Scientist: How does the starting antibody Fv sit on its target, a YARHG domain-containing protein from Hyphomicrobiales?

Target sequence: MRSRNVLMLMGFLGAAGASLAMSAPAYAGVCSDLWVQRNAIYKANGYCFKTSKAINYFGNAGCLYDNAATMPMSGADKSRVLAIKKRERQLGCL

Starting design: VH: EVQLVESGGGLVQPGGSLRLSCAASGYTFSLYPLHWVRQAPGKGLEWIGGILAIIDRAIFSPKFKGRFTISADTSKNTAYLQMNSLRAEDTAVYYCARDDFKPPFAYWGQGTLVTVSS VL: DIQMTQSPSSLSASVGDRVTITCRASSSISNSALHWYQQKPGKAPKLLIYSASTLQSGVPSRFSGSRSGTDFTLTISSLQPEDFATYYCQQYRGFNGPSTFGQGTKVEIK

Computed backbone of the complex, before any changes:
Amino acid sequence: MRSRNVLMLMGFLGAAGASLAMSAPAYAGVCSDLWVQRNAIYKANGYCFKTSKAINYFGNAGCLYDNAATMPMSGADKSRVLAIKKRERQLGCL
Amino acid sequence: EVQLVESGGGLVQPGGSLRLSCAASGYTFSLYPLHWVRQAPGKGLEWIGGILAIIDRAIFSPKFKGRFTISADTSKNTAYLQMNSLRAEDTAVYYCARDDFKPPFAYWGQGTLVTVSS
Amino acid sequence: DIQMTQSPSSLSASVGDRVTITCRASSSISNSALHWYQQKPGKAPKLLIYSASTLQSGVPSRFSGSRSGTDFTLTISSLQPEDFATYYCQQYRGFNGPSTFGQGTKVEIK
């Protein structure tokens, strides 16, 4: 069920742009999907996850790299990760 | 409620081509890898390859390189197996399976039969 | 790449028997890369155990997985009529590398 009234809207004055506020449950769903998207890219590149949430979701079978900053990734994958992180920040997921 | 339904199997002559489909429902298709596994009559399971649509990446068994390709259409929640230059030994039931990362292949379709015969 | 060899290729057993099936990888693999499936005639495979020893949801506790040295073992502690099937091990390290299955072990009624 979608609910546009559940989200707490703070400033009612002149806020154009991202006009649709989402409920907290909708944010949780979108944030969860973005988290999965970003970490699926890490998983596919051989990242060894460190948080229990990621290990429980993806596992570390066959992982190769302990440091995300130095893990080999294509330019396309790096760009996708950055775009997803930007979206997560915009929505308050991080 | 996760469902995988293979289709497109049938009888084909040697040297022919066939495209199999795996229609997925009940989950966000692009976020989980989808794999093709085949089984010749009376034989074991043989992994062909998989695709992870969110990053547009396929992985393959070296055995099938060059003859088989895997693709996906996220707007249709469907993965495809394109098979070319078919031979009698390609006769098998072809399954698709969803990879949940952990656990791995937890959901399977019921398979589609491909028969390569003159 | 990594070949998986199962033994035995087939076995006959009675209801109530303890059954063990062994799977050996051609190269060392971690526990997290080894998985077991059950397949009945005319049906798709069903995941039983993943990461060598973790029981999949809904799988009876008579199934267990273990490792001794280079050999991974599937054990059925007390065979039931519904357990007559073919069992496969799988090497799979995740979507960053290829997978291989063992050739299968058929468990038949004695």
């Amino acid at each position: 069920m979608r609910s546009r009234n559940v989200l707490m809207l703070m400033g009612f004055l002149g806020a154009a742009g991202a006009s649709l506020a989402m409920s907290a449950p909708a944010y949780a769903g979108v944030c969860s999907d973005l988290w999965v998207q970003r970490n699926a890219i890490y998983k596919a590149n051989g990242y060894c996850f460190k948080t229990s949430k990621a290990i429980n979701y993806f596992g570390n079978a066959g992982c190769l790299y302990d440091n995300a900053a130095t893990m080999p990734m294509s330019g396309a994958d790096k760009s996708r990760v950055l775009a997803i992180k930007k979206r997560e920040r915009q929505l308050g997921c991080l | 409620e996760v469902q995988l339904v293979e289709s497109g199997g049938g009888l084909v002559q040697p040297g022919g081509s066939l495209r199999l489909s795996c229609a997925a429902s009940g989950y966000t298709f692009s976020l989980y890898p989808l794999h093709w596994v085949r089984q010749a009559p009376g034989k074991g399971l043989e992994w062909i390859g998989g695709i992870l649509a969110i990053i547009d990446r396929a992985i393959f068994s070296p055995k099938f390189k060059g003859r088989f390709t895997i693709s996906a259409d996220t707007s249709k929640n469907t993965a495809y197996l394109q098979m070319n230059s078919l031979r009698a030994e390609d006769t098998a039931v072809y399954y698709c399976a969803r990879d949940d990362f952990k656990p791995p292949f937890a959901y399977w379709g019921q398979g589609t039969l491909v028969t390569v015969s003159s | 790449d990594i070949q998986m060899t199962q033994s035995p290729s087939s076995l006959s057993a009675s209801v109530g028997d303890r059954v063990t099936i062994t799977c050996r990888a051609s190269s060392s693999i971690s526990n997290s890369a080894l998985h077991w499936y059950q397949q009945k005639p005319g049906k798709a495979p069903k995941l039983l155990i993943y990461s060598a020893s973790t029981l999949q949801s809904g799988v009876p506790s008579r199934f267990s997985g273990s490792r001794s040295g280079t050999d991974f073992t599937l054990t059925i502690s007390s065979l039931q009529p519904e357990d007559f099937a073919t069992y496969y091990c799988q090497q799979y390290r995740g979507f960053n590398g290829p997978s291989t299955f063992g050739q299968g072990t058929k468990v038949e009624i004695k």

Colleague: All structures and binding outcomes here are computed, and none is measured. Numbering runs sequentially along each chain. Heavy Leu31, Ile54 and Ile55 rest on target helix residues Val36, Gln37 and Ile41, respectively. Heavy Arg57 forms a salt bridge with target Asp77, heavy Tyr32 hydrogen-bonds to target Tyr57, and heavy Phe101 lies against target Lys43 and Phe58. The light chain meets the target loop around Gly62. Each variant is compared with the template, the best design so far.

Scientist: What do heavy Ser30Thr and light Gly94His do?

Colleague: The modelled interface improves, and this becomes the template. Heavy Ser30 had no steady contact, whereas Thr30 hydrogen-bonds to target Gln37. Light Gly94 only grazed target Lys43 and Ala61, while histidine supplies a ring that packs against Lys43. Heavy Leu31, Leu52 and Ile55 also gain packing, though light Arg93 loses its backbone hydrogen bond to target Gly62. Either change could account for the gain.

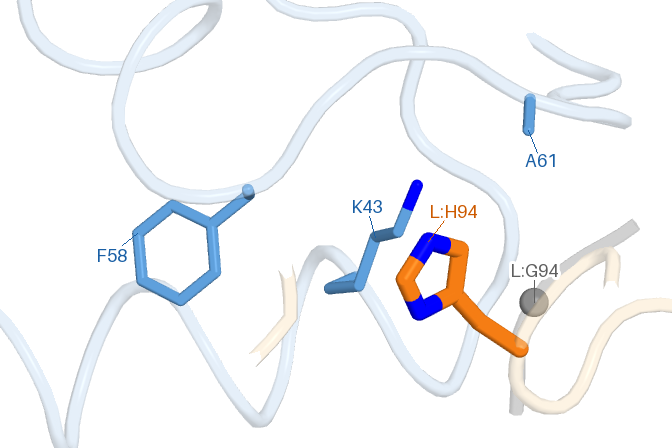
Light Gly94His is shown near target Lys43, Phe58 and Ala61, with the old side chain gray, the new one orange and target residues blue. In every panel, a dashed line is a polar contact in that particular model; the discussion ignores those that don't recur across predictions.

Scientist: And heavy Ile54Phe with light Arg93Lys?

Colleague: That is computed to be strongly unfavorable, with no reliable placement on the target. In the template, heavy Ile54 touches target Gln37 and hydrogen-bonds through its backbone to Arg80, while light Arg93 rests on target Ala61 and Gly62. Both changes preserve the general chemistry, and those contacts don't explain the drop.

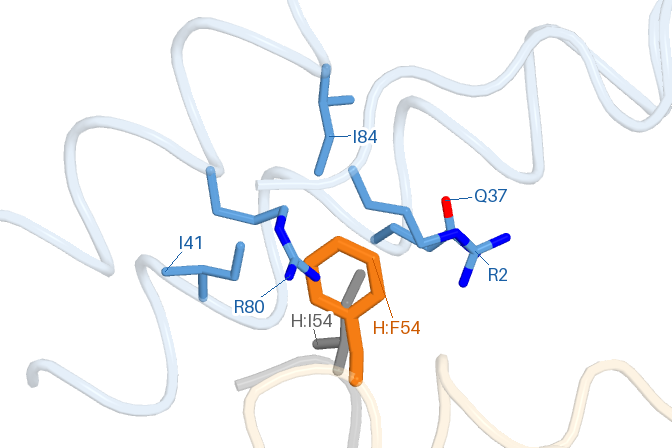
Heavy Ile54Phe is overlaid on the template's pose near target Gln37, Ile41, Arg80 and Ile84.

Scientist: What about heavy Ala58Thr, light Ser32Asn and light Arg93Lys?

Colleague: The modelled interface deteriorates sharply, leaving the pose uncertain. Heavy Ala58 had no steady contact, and light Ser32 only brushed target Ala61. Light Arg93 did pack on that loop, but the cause can't be isolated.

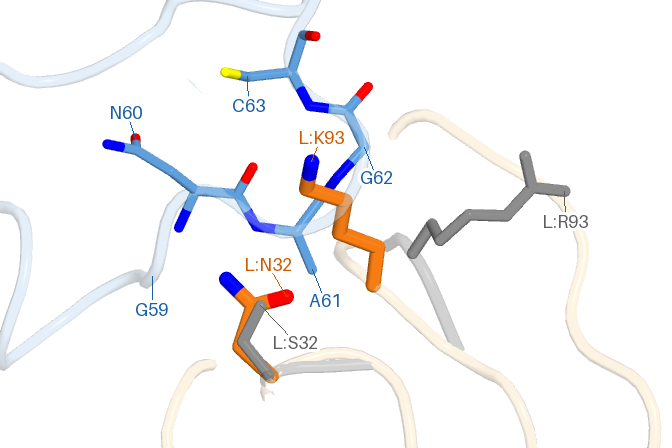
Light Arg93Lys and Ser32Asn are overlaid on the template's pose beside target Gly59 through Cys63.

Scientist: How do heavy Thr28Asn, heavy Ile54Phe and light Ser32Asn fare?

Colleague: This variant is predicted to bind more tightly and becomes the template. Heavy Asn28 hydrogen-bonds to target Asp33, which threonine hardly reached. Heavy Phe54 loses the backbone bond to target Arg80 but spans Gln37, Ile41 and Ile84, plausibly because a broad ring suits that largely nonpolar patch. Light Asn32 makes no steady contact. Heavy Tyr32 loses its hydrogen bond to target Tyr57, and heavy Ile55 its packing on target Asp77. Since Phe54 and Asn32 each appeared in a much poorer variant, their value seems to depend on the accompanying changes.

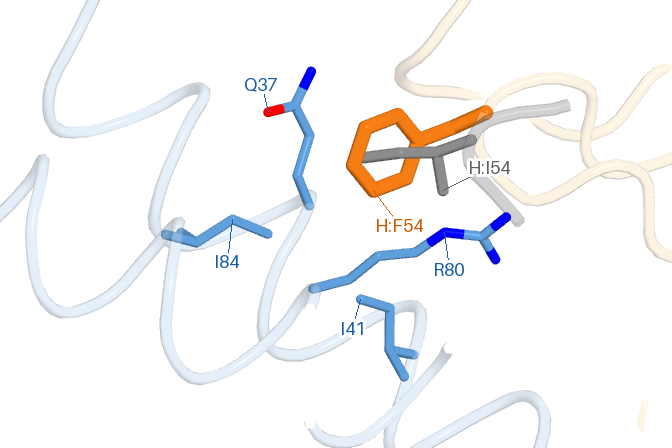
Heavy Ile54Phe is shown with target Gln37, Ile41, Arg80 and Ile84.

Scientist: Suppose we take heavy Asp56Gly with light Arg93Lys?

Colleague: Predicted binding is much weaker, and no dependable pose emerges. Light Arg93 lay against target Ala61 and Gly62, while heavy Asp56 had no steady contact. Glycine might loosen the loop carrying heavy Phe54 and Ile55, though that is conjecture.

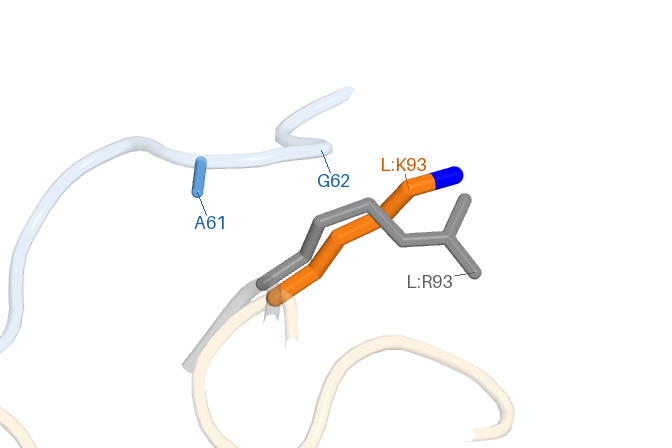
Light Arg93Lys is shown beside target Ala61 and Gly62.

Scientist: What happens with heavy Leu52Phe, Ile55Leu and Asp100Tyr?

Colleague: They are computed to be very unfavorable together, with no trustworthy pose. Heavy Leu52 sat on target Ala40, heavy Ile55 on target Ile41 and Arg80, and heavy Asp100 scarcely reached target Tyr57. Added rings or shifted branching may spoil the fit against the helices.

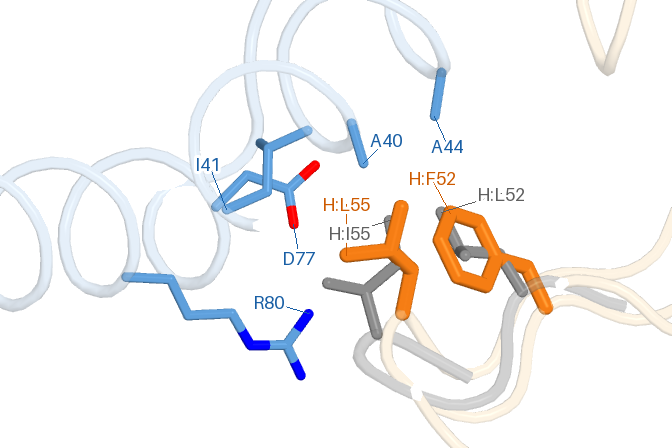
Heavy Ile55Leu and Leu52Phe are shown with target Ala40, Ile41, Ala44, Asp77 and Arg80.

Scientist: And heavy Phe105Leu with light Arg93Lys?

Colleague: The modelled interface is about as good as before, so the template stays. Neither residue at heavy 105 steadily touches the target. Light Lys93 packs on target Ala61 and Gly62 as arginine did, and light Asn96 adds contact with target Lys43. Lysine can evidently fit here, so it alone doesn't explain the earlier losses.

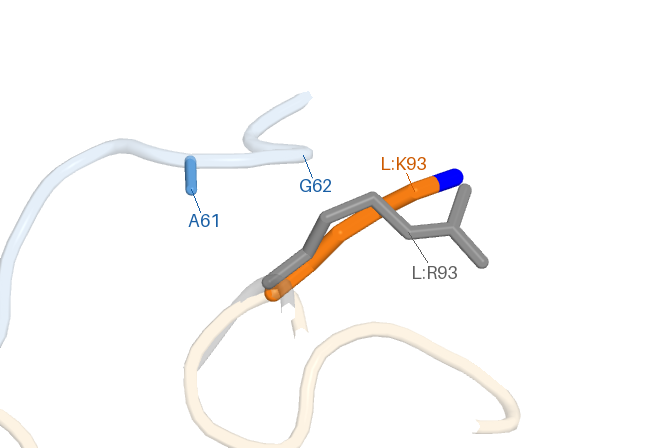
Light Arg93Lys is shown against target Ala61 and Gly62.

Scientist: What follows from heavy Phe101Ile and light Asn31Pro?

Colleague: The variant is predicted to bind far more weakly and can't be placed with confidence. Heavy Phe101 nestled against target Lys43, Tyr57 and Phe58, where isoleucine may not replace a flat aromatic face. Light Asn31 had no steady contact, but proline could distort its loop.

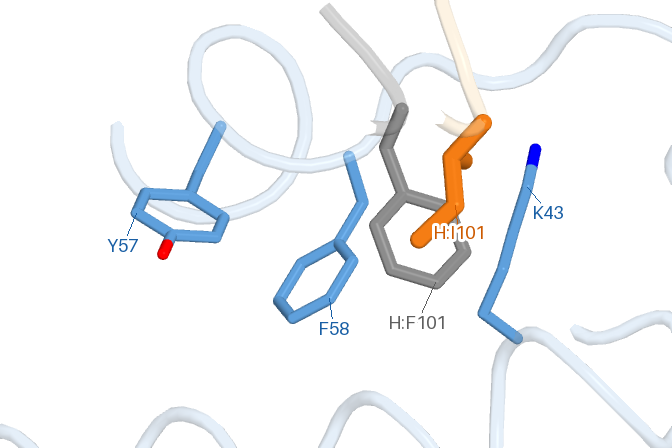
Heavy Phe101Ile is shown with target Lys43, Tyr57 and Phe58.

Scientist: How about light Ala33Thr, Thr54Ser and Arg93Lys?

Colleague: These are computed to be roughly neutral and aren't carried forward. Light Thr33 packs on target Ala61, which alanine only skimmed, light 54 still has no steady contact, and light Lys93 keeps arginine's partners. Heavy Lys102 shifts from target Gly59 to Asn56, and light Asn96 picks up target Lys43. Extra contact need not bring a net gain.

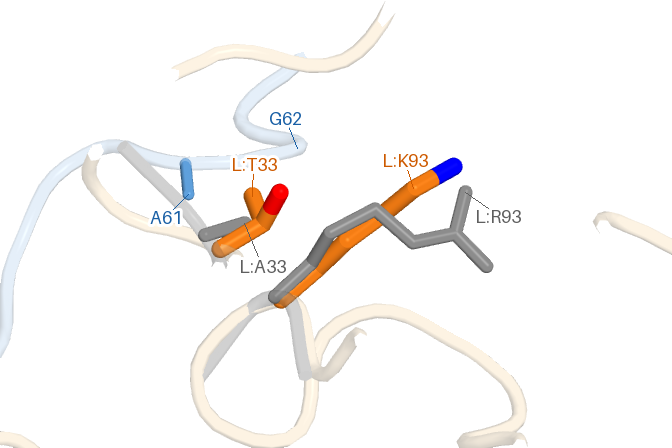
Light Arg93Lys and Ala33Thr are shown near target Ala61 and Gly62.

Scientist: What do heavy Phe54Glu and light Asn96Asp give?

Colleague: The modelled interface deteriorates greatly, and the pose is unresolved. Heavy Phe54 covered target Gln37, Ile41 and Ile84, and light Asn96 touched target Gly62. Burying a carboxylate against isoleucines would probably be costly, although the new aspartate may also contribute.

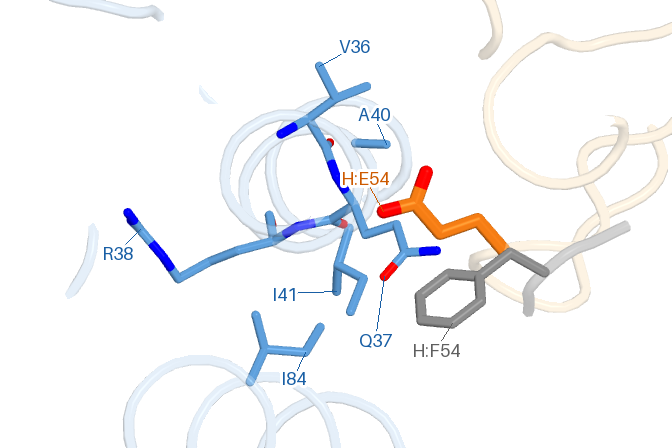
Heavy Phe54Glu is overlaid on the template's pose near target Gln37, Ala40, Ile41 and Ile84.

Scientist: And heavy Asn28Asp with heavy Lys102Glu?

Colleague: This pair is computed to be highly unfavorable, with no credible placement. Heavy Asn28 hydrogen-bonded to target Asp33, which would likely repel an aspartate. Heavy Lys102 bonded backbone to backbone with target Tyr57 and packed on Phe58 and Gly59. Glutamate could keep that bond, but might pack less well.

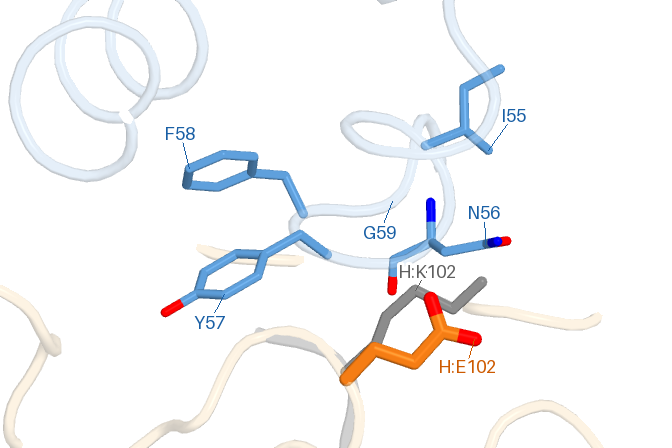
Heavy Lys102Glu is overlaid on the template's pose beside target Ile55 through Gly59.

Scientist: Where do heavy Arg57Leu and light His94Ser lead?

Colleague: To much weaker predicted binding, without a reliable pose. Leucine can't retain heavy Arg57's salt bridge to target Asp77, though it removes a positive charge near target Arg80. Light His94 made a backbone hydrogen bond to target Lys43 and packed on Lys43, Gly59 and Ala61, a surface serine is probably too small to cover.

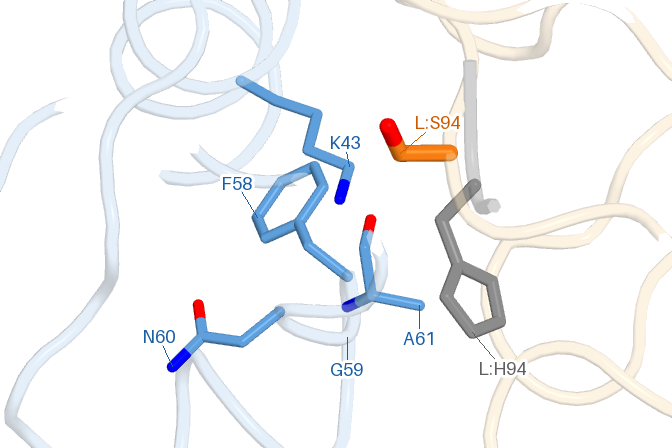
Light His94Ser is overlaid on the template's pose near target Lys43, Phe58, Gly59 and Ala61.

Scientist: What about heavy Leu31Arg and Ile55Glu?

Colleague: The modelled interface deteriorates severely, leaving the placement in doubt. Heavy Leu31 lay along target Asp33, Val36 and Gln37, and heavy Ile55 against target Ile41 and Arg80. Opposite charges are available nearby, but perhaps can't compensate for disturbed nonpolar packing.

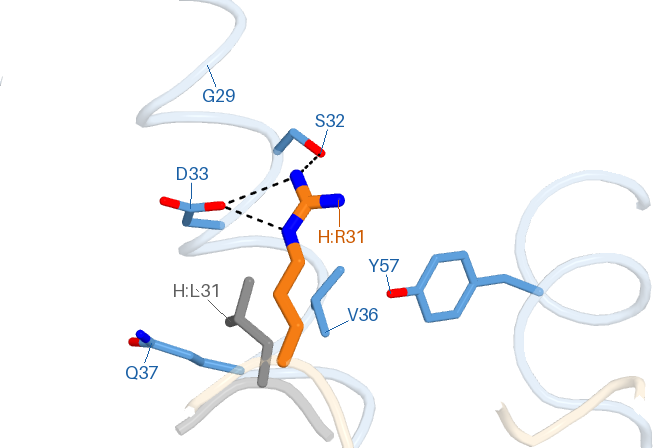
Heavy Leu31Arg is shown near target Asp33, Val36, Gln37 and Tyr57.

Scientist: How do heavy Asn28Leu, Tyr32Trp and Arg57Phe turn out?

Colleague: They are computed to be markedly unfavorable, and no convincing pose appears. The new side chains can't supply heavy Asn28's hydrogen bond to target Asp33 or heavy Arg57's salt bridge to target Asp77. Heavy Tyr32 only brushed target Tyr57, so tryptophan's part is unclear.

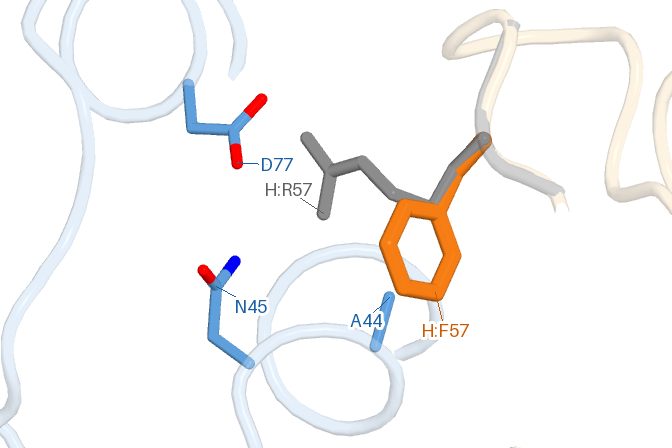
Heavy Arg57Phe is overlaid on the template's pose near target Ala44, Asn45 and Asp77.

Scientist: And heavy Thr30Asp, Ile55Leu and Phe101Gln?

Colleague: This variant is predicted to bind much more weakly, with an uncertain pose. Heavy Thr30 hydrogen-bonded to target Gln37, heavy Ile55 packed on target Ile41 and Arg80, and heavy Phe101 met target Lys43, Tyr57 and Phe58. Losing the ring is a plausible cause, but all three changes could matter.

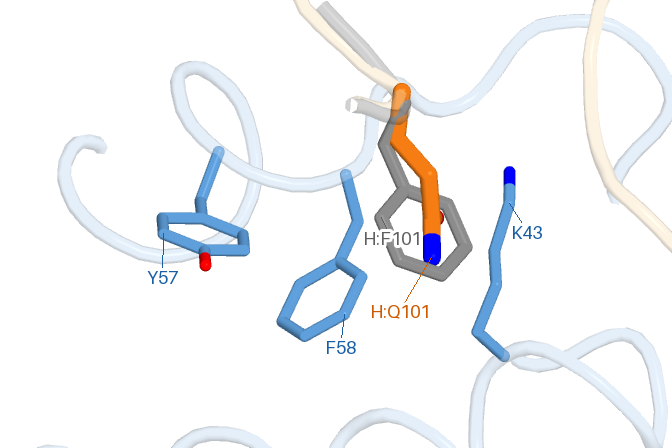
Heavy Phe101Gln is overlaid on the template's pose with target Lys43, Tyr57 and Phe58.

Scientist: Which design is best overall?

Colleague: The one carrying heavy Thr28Asn, Ser30Thr and Ile54Phe with light Ser32Asn and Gly94His. It is predicted to bind far more tightly than the start, although confidence in its interface is only moderate.

Final design: VH: EVQLVESGGGLVQPGGSLRLSCAASGYNFTLYPLHWVRQAPGKGLEWIGGILAFIDRAIFSPKFKGRFTISADTSKNTAYLQMNSLRAEDTAVYYCARDDFKPPFAYWGQGTLVTVSS VL: DIQMTQSPSSLSASVGDRVTITCRASSSISNNALHWYQQKPGKAPKLLIYSASTLQSGVPSRFSGSRSGTDFTLTISSLQPEDFATYYCQQYRHFNGPSTFGQGTKVEIK

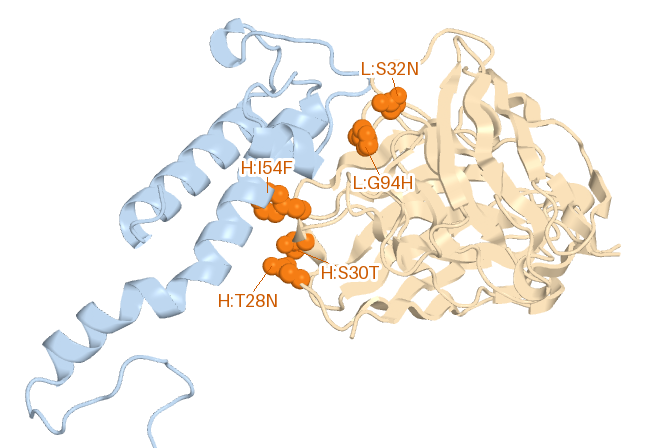
The final complex shows the target in pale blue, the binder in pale orange and side chains that differ from the start as orange spheres.

Scientist: So what does this target want from a binder?

Colleague: The predictions favor neutral hydrogen-bonding side chains at heavy 28 and 30, facing target Asp33 and Gln37. They favor nonpolar packing from heavy Leu31, Leu52, Phe54 and Ile55 across target Val36, Ala40, Ile41 and Ile84, with heavy Arg57 pairing with target Asp77. Around target Lys43 and Tyr57 through Gly62, they favor an aromatic ring at heavy 101, lysine at heavy 102 and histidine at light 94. Light 93 can take arginine or, in some combinations, lysine.

They disfavor charges on the nonpolar patch, an acid facing target Asp33, and loss of those rings or the salt bridge. Because the changes always come in groups, each preference remains an inference.